The surface this binder covers is a helical face of a TerB family tellurite resistance protein from Fulvivirga. At its middle are greasy side chains, among them the target's L23, L40, I44, L83 and L86. Around them lies a strongly acidic border that includes E35, E37, E78, D82, D90, D94 and E97, with H19, H39 and the positively charged R47 breaking up the pattern.

Target sequence: MIFRRKSSKEEAKKLEESHLKNLMVLAKADGHLSEIELHLLEAIAHRIGLTKEDISTIEQQLDKIEFVLPEKYDDRLEQFEDLLTLMAIDGNIDPEEEEICRKFGKHYELMEATIEKMIDKHR

The binder is a 69-residue minibinder built from three helices. Helix 1 does most of the touching, helix 3 adds a second strip of contact, and helix 2 contributes charged residues at the edge.

Starting binder sequence: SREDFLVALLALKQLLIVKRIARAQARGEADPGYVRRIIRRLRGYVRRFEREGDPAMAEFFRYLISKIQ

In silico complex, binder last:
Amino acid sequence: MIFRRKSSKEEAKKLEESHLKNLMVLAKADGHLSEIELHLLEAIAHRIGLTKEDISTIEQQLDKIEFVLPEKYDDRLEQFEDLLTLMAIDGNIDPEEEEICRKFGKHYELMEATIEKMIDKHR
Amino acid sequence: SREDFLVALLALKQLLIVKRIARAQARGEADPGYVRRIIRRLRGYVRRFEREGDPAMAEFFRYLISKIQ
């Protein structure tokens, strides 16, 4: 991810918003029980102080955003690595959570060996 | 803040796990032992966020429990 530095406070808010969007796009890619994503968005918004306008913008993106397979292979690797970093945030990826990671890796059309190698790096 | 970001990532991780469980339950394929372990984890998060004075996050984890309980 390439960062543009403006001010530390404004940049931090934009980074948090960008990560929230990425999180919600990844959650939506599963496709099941989509109302849960809205509940997460509301809880997070209360915690980090996002405005109603911020929430509305993200909701519109969730309703319209479909999984978009990056054309370049290196972009697929980068996005899958971001997902793995997310899944390892509390220091543990249990076997059922690894299965979630495998399914997303397959959505990026990565070879199984590549998926397993990358998951192994986050164990 | 960094703490807020980490809470959001933690919550998303549990959301993805719960969505997978609910889908497996709808197909009659869920592992009851795993579901019980996840419910115990989610109840721990409810208590944590109640202690921390974050009722919105605690309610989110209660909502997750309701989808698989």
């Amino acid at each position: 991810m390439i960062f543009r530095r403006k001010s530390s406070k404004e940049e931090a808010k934009k980074l948090e918003e960008s990560h929230l969007k990425n999180l919600m796009v990844l959650a939506k890619a599963d496709g099941h029980l989509s109302e849960i994503e809205l509940h997460l968005l509301e809880a997070i918004a209360h915690r980090i102080g996002l405005t109603k306008e911020d929430i509305s913008t993200i909701e519109q993106q969730l309703d319209k955003i479909e999984f978009v397979l990056p054309e370049k292979y290196d972009d697929r690797l980068e996005q899958f690595e971001d997902l793995l970093t997310l899944m390892a945030i509390d220091g543990n990826i249990d076997p059922e959570e690894e299965e979630i990671c495998r399914k997303f890796g397959k959505h990026y059309e990565l070879m199984e060996a590549t998926i397993e190698k990358m998951i192994d790096k986050h164990r | 803040s960094r703490e807020d970001f980490l809470v959001a990532l933690l919550a998303l991780k549990q959301l993805l796990i719960v969505k997978r469980i609910a889908r497996a339950q709808a197909r009659g394929e869920a592992d009851p032992g795993y579901v019980r372990r996840i419910i115990r984890r989610l109840r721990g998060y409810v208590r944590r966020f109640e202690r921390e004075g974050d009722p919105a996050m605690a309610e989110f984890f209660r909502y997750l429990i309701s989808k698989i309980q």

Each variant below is made from the running best, meaning the strongest design so far, and is compared with it. All structures and binding effects described here are computed predictions; none has been measured.

What happens when two leucines on helix 1 change together, L12M and L15F? Predicted affinity decreases sharply, and the running best stays as it is. In the starting design, binder L12 sits against the target's L23, L40 and L86, while binder L15 touches I36, E37 and L40. With both edits in place, the model no longer settles on a placement for either side chain. A bulkier ring at 15 may fit poorly, but this pair alone cannot say which edit does the harm.

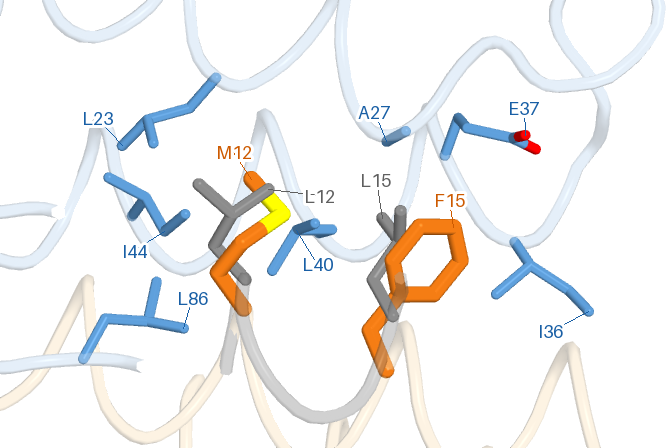
L12M and L15F in close-up, with the old side chains gray, the new ones orange and the target's L23, I36, L40 and L86 among the residues in blue. These views use one predicted model apiece and draw its polar contacts as dashes; only those that persist from model to model count as bonds in the text.

What does R37Y do on helix 2, at the rim of the interface? It decreases predicted affinity, so R37 stays. The arginine only grazes the target's E96, and the tyrosine only grazes D94. Binder K19 gains a contact with the target's E37, which does not rescue the variant. One plausible reason is the loss of a positive charge beside an acidic patch.

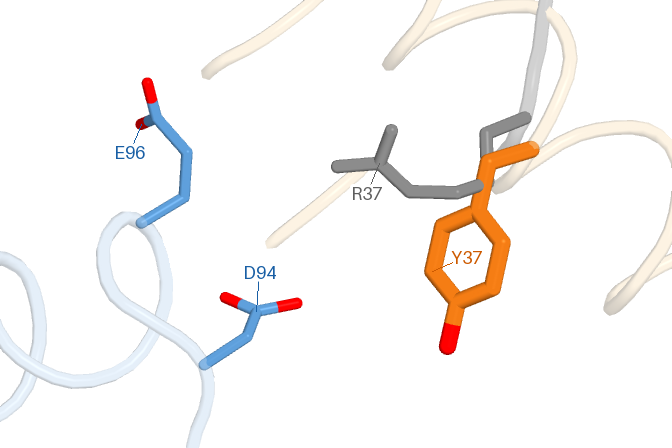
R37Y in close-up, with the target's D94 and E96.

How does the design respond to Y63R on helix 3? Predicted affinity decreases, and the tyrosine is kept. Y63 rests against the target's I36 and H39, whereas the arginine has no reliably predicted position. Arginine brings charge but no aromatic ring, and the ring is probably what suits this spot, even with the acidic E35 close by.

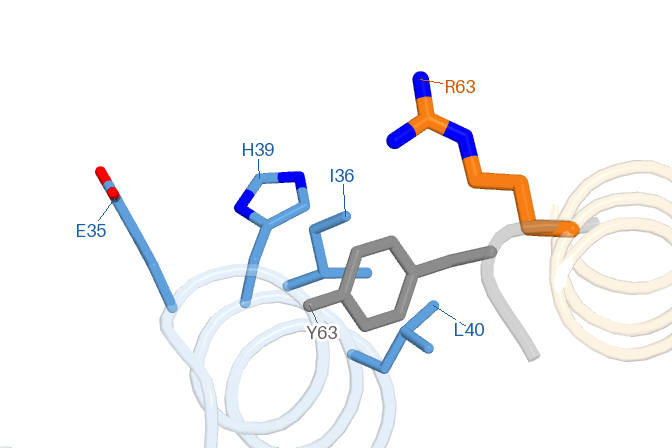
Y63R in close-up, with the target's E35, I36, H39 and L40.

What if helix 1 takes A11F and I17N at once? Predicted affinity falls a long way, and neither edit is carried forward. A11 is a small residue that just brushes the target's L40, and I17 lies against E97. Neither replacement is placed with confidence. The phenylalanine adds bulk where there was little, and the asparagine swaps a greasy side chain for a polar one; either could be responsible.

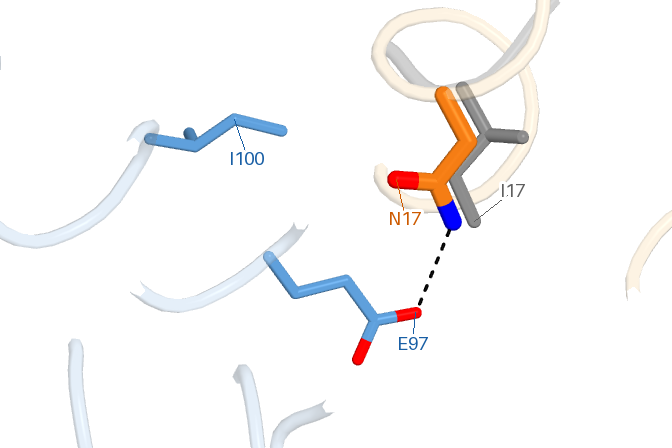
I17N in close-up, with the target's E97 and I100.

What does L15F do without a partner? Predicted affinity decreases, though by less than it did when L12M came along. The running best keeps its leucine, which touches the target's I36, E37 and L40. The phenylalanine's position is uncertain in the model. Both residues are greasy, so the likelier problem is the size and shape of the ring.

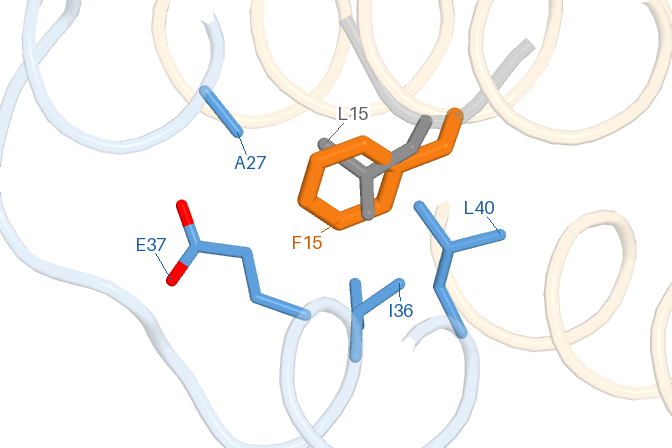
L15F in close-up, with the target's A27, I36, E37 and L40.

And A11Y, also on its own? This edit decreases predicted affinity too, and A11 remains. The alanine makes only a marginal contact with the target's L40, while the tyrosine cannot be placed reliably. A large side chain may simply have too little room here, which would also fit the result of the variant carrying A11F.

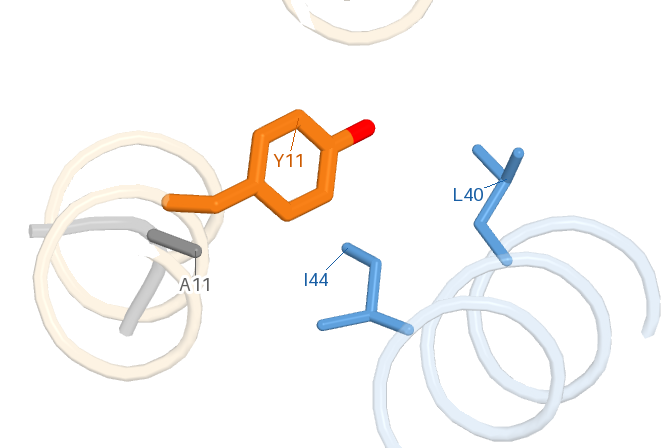
A11Y in close-up, with the target's L40 and I44.

What if the two leucines are trimmed instead, with L12A and L15A together? Predicted affinity is about unchanged, and the running best keeps both leucines. The contacts do shrink: A12 retains only the target's L23, and A15 hardly reaches I36. Binder K19 picks up a contact with E37, but that is thin compensation on paper. The contacts do not really explain why so much lost greasy surface costs so little.

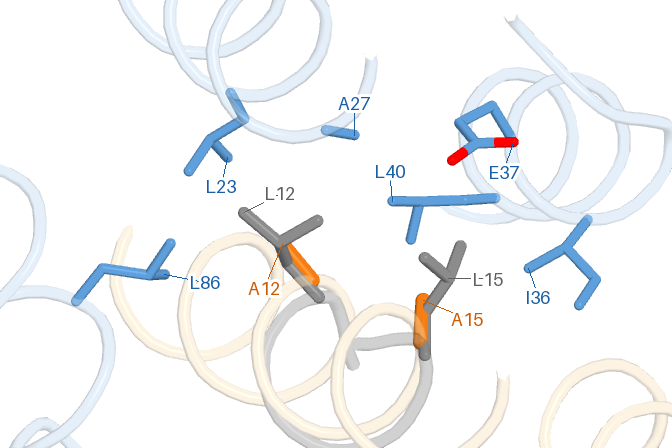
L12A and L15A in close-up, with the target's L23, A27, I36, E37, L40 and L86.

What follows from R41N on helix 2 combined with D54G in the loop before helix 3? Predicted affinity decreases markedly, and both original residues stay. R41 forms salt bridges with the target's D94 and E97, and D54 forms one with R47. Neither asparagine nor glycine carries a charge, so neither can replace those bridges, and the model is unsure where both new residues sit. Losing charge pairing is a reasonable explanation, though the two sites are not separated.

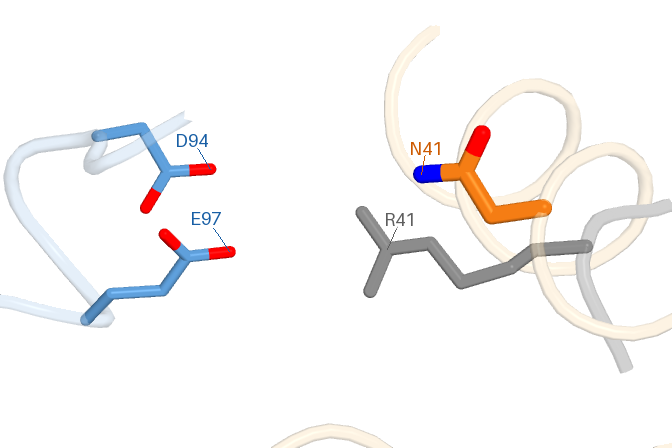
R41N in close-up, with the target's D94 and E97.

What do F5Y and L16T do together on helix 1? Predicted affinity increases, and both edits join the running best. Y5 still lies against the target's H19, as F5 did. L16 touched A27, while T16 has no lasting contact. Elsewhere, binder L9 gains D82 and K13 loses a hydrogen bond to the backbone of N92. Tyrosine keeps the aromatic ring and adds a polar hydroxyl, which may help at this mixed surface, but the gain belongs to the pair.

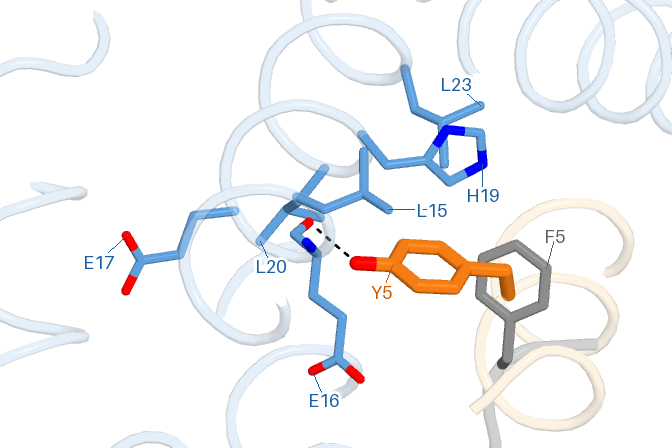
F5Y in close-up, with the target's L15, E16, E17, H19, L20 and L23.

With those edits carried forward, what do S1D and A8F do? Predicted affinity decreases, and neither is kept. F8 does gain greasy contact, reaching the target's L20 and L40 as well as the I44 that A8 already touched. But the whole binder shifts: R2 loses its salt bridges with E78 and D82, Y5 leaves H19, and the backbone hydrogen bond from S1 to E16 disappears. The larger side chain may be what pushes the binder out of place, although S1D could contribute.

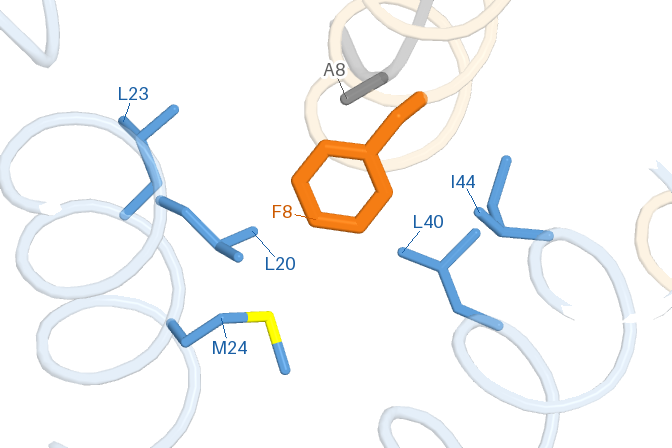
A8F in close-up, with the target's L20, L23, M24, L40 and I44.

What about D4V, near the start of helix 1? Predicted affinity increases, and V4 enters the running best. The aspartate touched the target's R47 and I48 and formed a salt bridge with R47. Valine gives up that bridge but touches E16 and I48, while binder E52 forms a new salt bridge with R47. A greasy side chain probably suits I48 better, with the charge on R47 still answered from elsewhere.

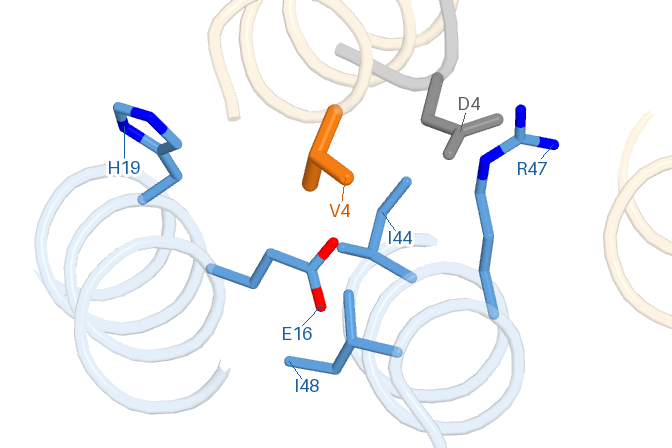
D4V in close-up, with the target's E16, H19, I44, R47 and I48.

Next, what do S1D and R20P do as a pair? They decrease predicted affinity by a wide margin, and the running best is unchanged. In it, S1 makes a backbone hydrogen bond to the target's H19, and R20 forms salt bridges with D94 and E97. Neither new residue has a dependable predicted position. Proline removes the positive charge and also tends to disrupt a helix, so R20P is a natural suspect, but the pair leaves that unproven.

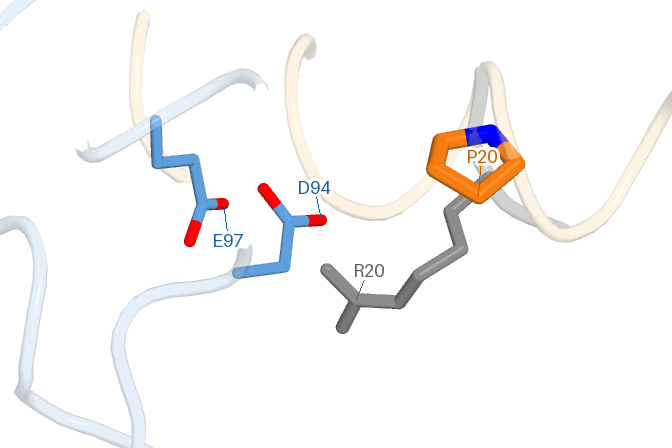
R20P in close-up, with the variant laid onto the earlier design's pose and the target's D94 and E97 drawn.

What does Y63K do on helix 3? It decreases predicted affinity strongly, so Y63 stays. The tyrosine's contacts with the target's I36 and H39 have no dependable replacement, as the lysine is not confidently placed. As with Y63R, a positive charge stands in for an aromatic ring, and the absence of the ring is the likeliest cost.

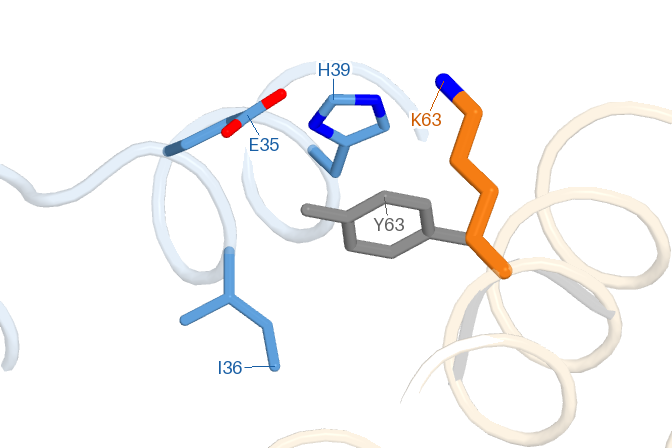
Y63K in close-up, with the variant laid onto the earlier design's pose and the target's E35, I36 and H39 drawn.

What if L15E on helix 1 is combined with L64I on helix 3? Predicted affinity drops steeply, and both leucines are retained. E15 keeps contact with the target's I36 and E37 and hydrogen-bonds to the backbone of E37, but it loses L40. I64 barely meets I36, which L64 touched properly. New contacts from R2, F60 and Y63 do not offset this, while L12 loses L23 and T16 loses its hydrogen bond to E97. Placing a negative charge near E37 is a likely penalty, with L64I's share unknown.

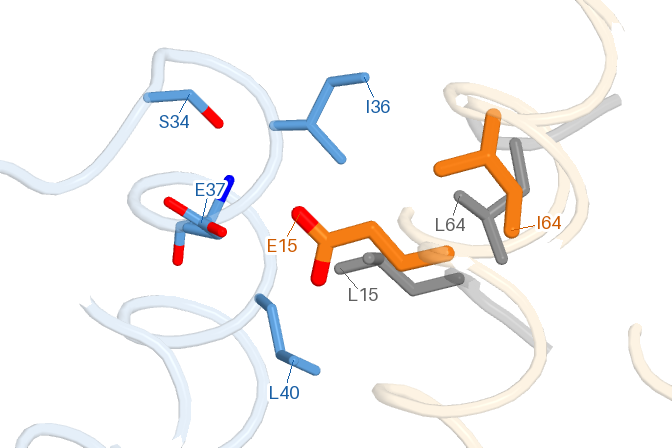
L15E and L64I in close-up, with the target's S34, I36, E37 and L40.

And S1R together with L15Y? Again predicted affinity decreases greatly, and neither edit is adopted. S1 had its backbone hydrogen bond to the target's H19, and L15 its contacts with I36, E37 and L40; the model finds no trustworthy position for either replacement. Tyrosine is larger and more polar than leucine, which may not suit the site, but S1R is not ruled out as a cause.

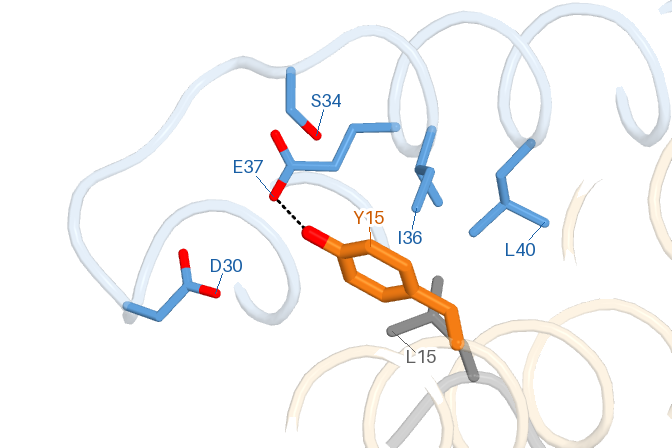
L15Y in close-up, with the target's D30, S34, I36, E37 and L40.

What happens with Y5V on helix 1 and A56S on helix 3? The predicted loss of affinity is large, and the running best keeps Y5 and A56. Y5 touches the target's H19 and Q79, and its side chain hydrogen-bonds to the backbone of Q79. A56 lies against A43 and H46. Both replacements are placed without confidence. Valine has neither a ring nor a hydroxyl, so it cannot do what Y5 does, though A56S may also matter.

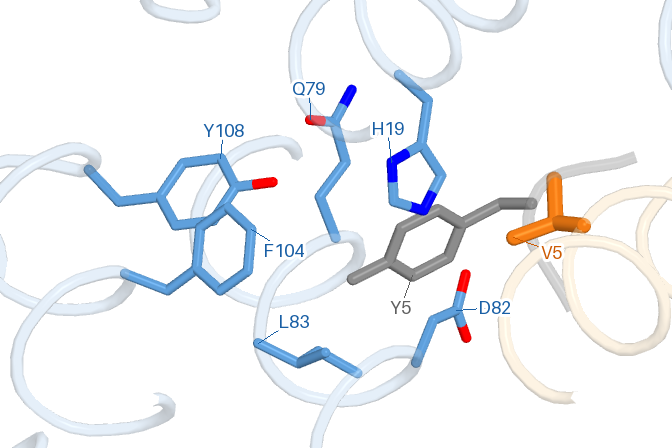
Y5V in close-up, with the target's H19, Q79, D82, L83, F104 and Y108.

What do L6R and L12F do together on helix 1? Predicted affinity increases, and both are carried forward. R6 keeps the contact L6 had with the target's D82 and adds a salt bridge to it. F12 still touches L23 and L40 and now reaches A27 and I100. R2 gains contact with E78, and Y5 with D82. Opposite charge at 6 and a larger greasy surface at 12 both look favorable, but their shares cannot be divided.

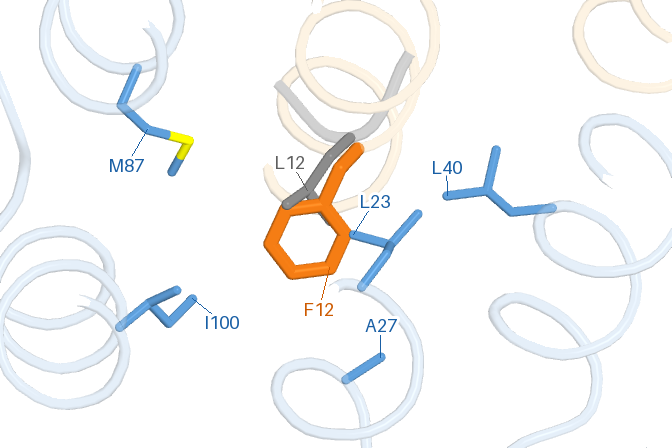
L12F in close-up, with the target's L23, A27, L40, M87 and I100.

With F12 now in place, what do L15F and F60N do? Predicted affinity decreases heavily, and the running best holds. F15 is placed this time and even adds the target's A27 to the contacts L15 had. N60, however, touches only A43, where F60 covered H39 and L40. New salt bridges from K13 to D90 and R20 to E96 come with lost contacts at I89 and E97 and the loss of S1's bond to H19. Swapping a greasy ring for a small polar group at 60 probably hurts, while L15F had already lowered the prediction alone.

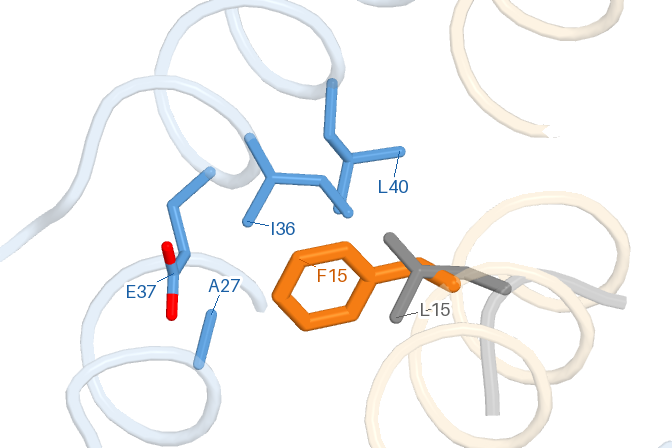
L15F in close-up, with the target's A27, I36, E37 and L40.

What about L9R on helix 1 with Y63F on helix 3? Predicted affinity decreases by a large amount, and neither edit is kept. L9 lies against the target's D82, L83 and L86, and Y63 against E35, I36 and H39. Both new side chains lack a reliable position. Arginine might be drawn to D82, but it puts a charge beside two leucines, a probable drawback. Y63F removes only a hydroxyl, and its own effect stays unknown.

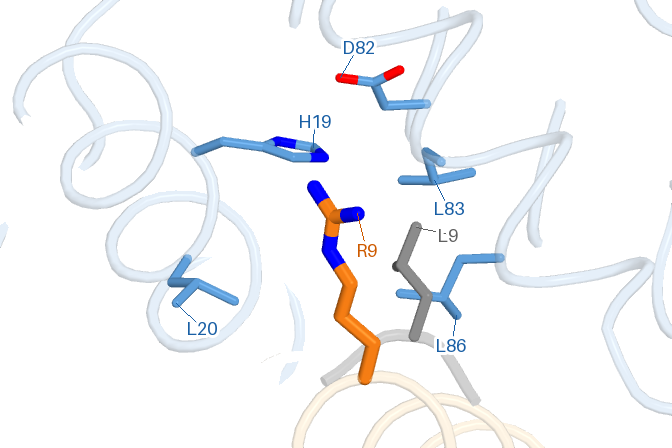
L9R in close-up, with the target's H19, L20, D82, L83 and L86.

The best design overall is therefore the one carrying D4V, F5Y, L6R, L12F and L16T, and its predicted affinity is much higher than that of the starting binder.

Best binder sequence: SREVYRVALLAFKQLTIVKRIARAQARGEADPGYVRRIIRRLRGYVRRFEREGDPAMAEFFRYLISKIQ

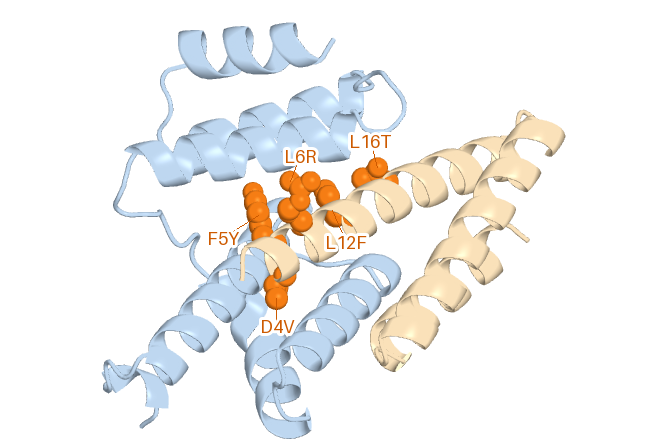
The whole final complex, with the target pale blue, the binder pale orange and the side chains that differ from the start shown as orange spheres.

What, then, does this target want from a binder? The predictions favor a greasy core on helix 1, edged with charges that oppose those of the target. Binder position 12 faces the target's L23, A27, L40 and I100, and phenylalanine does well there, though it arrived with L6R. Position 9 appears to want a greasy residue against L83 and L86. Position 15 favors leucine over phenylalanine; glutamate and tyrosine also fared badly there, but only alongside other edits. The neutral result for paired alanines at 12 and 15 warns against reading every lost contact as lost affinity.

Around that core, positive side chains suit the acidic border: R2 and R6 near E78 and D82, K13, K19 and R20 near E37, D94 and E97, and R41 near D90. R47 calls for the reverse, and E3 and D54 supply negative charge there. Position 4 can then be greasy, as V4 is beside I48. At position 5, tyrosine combines a ring with hydrogen bonding near H19 and Q79.

On helix 3, an aromatic residue at 63 is favored over lysine or arginine, and F60 and M57 add greasy contact with A43 and its neighbors. The predictions advise against large aromatics at position 11, and probably at 8 as well, where A8F came with a shifted pose. They also caution against proline within helix 1 and against giving up charges that pair with the target, although those warnings rest on edits made in pairs.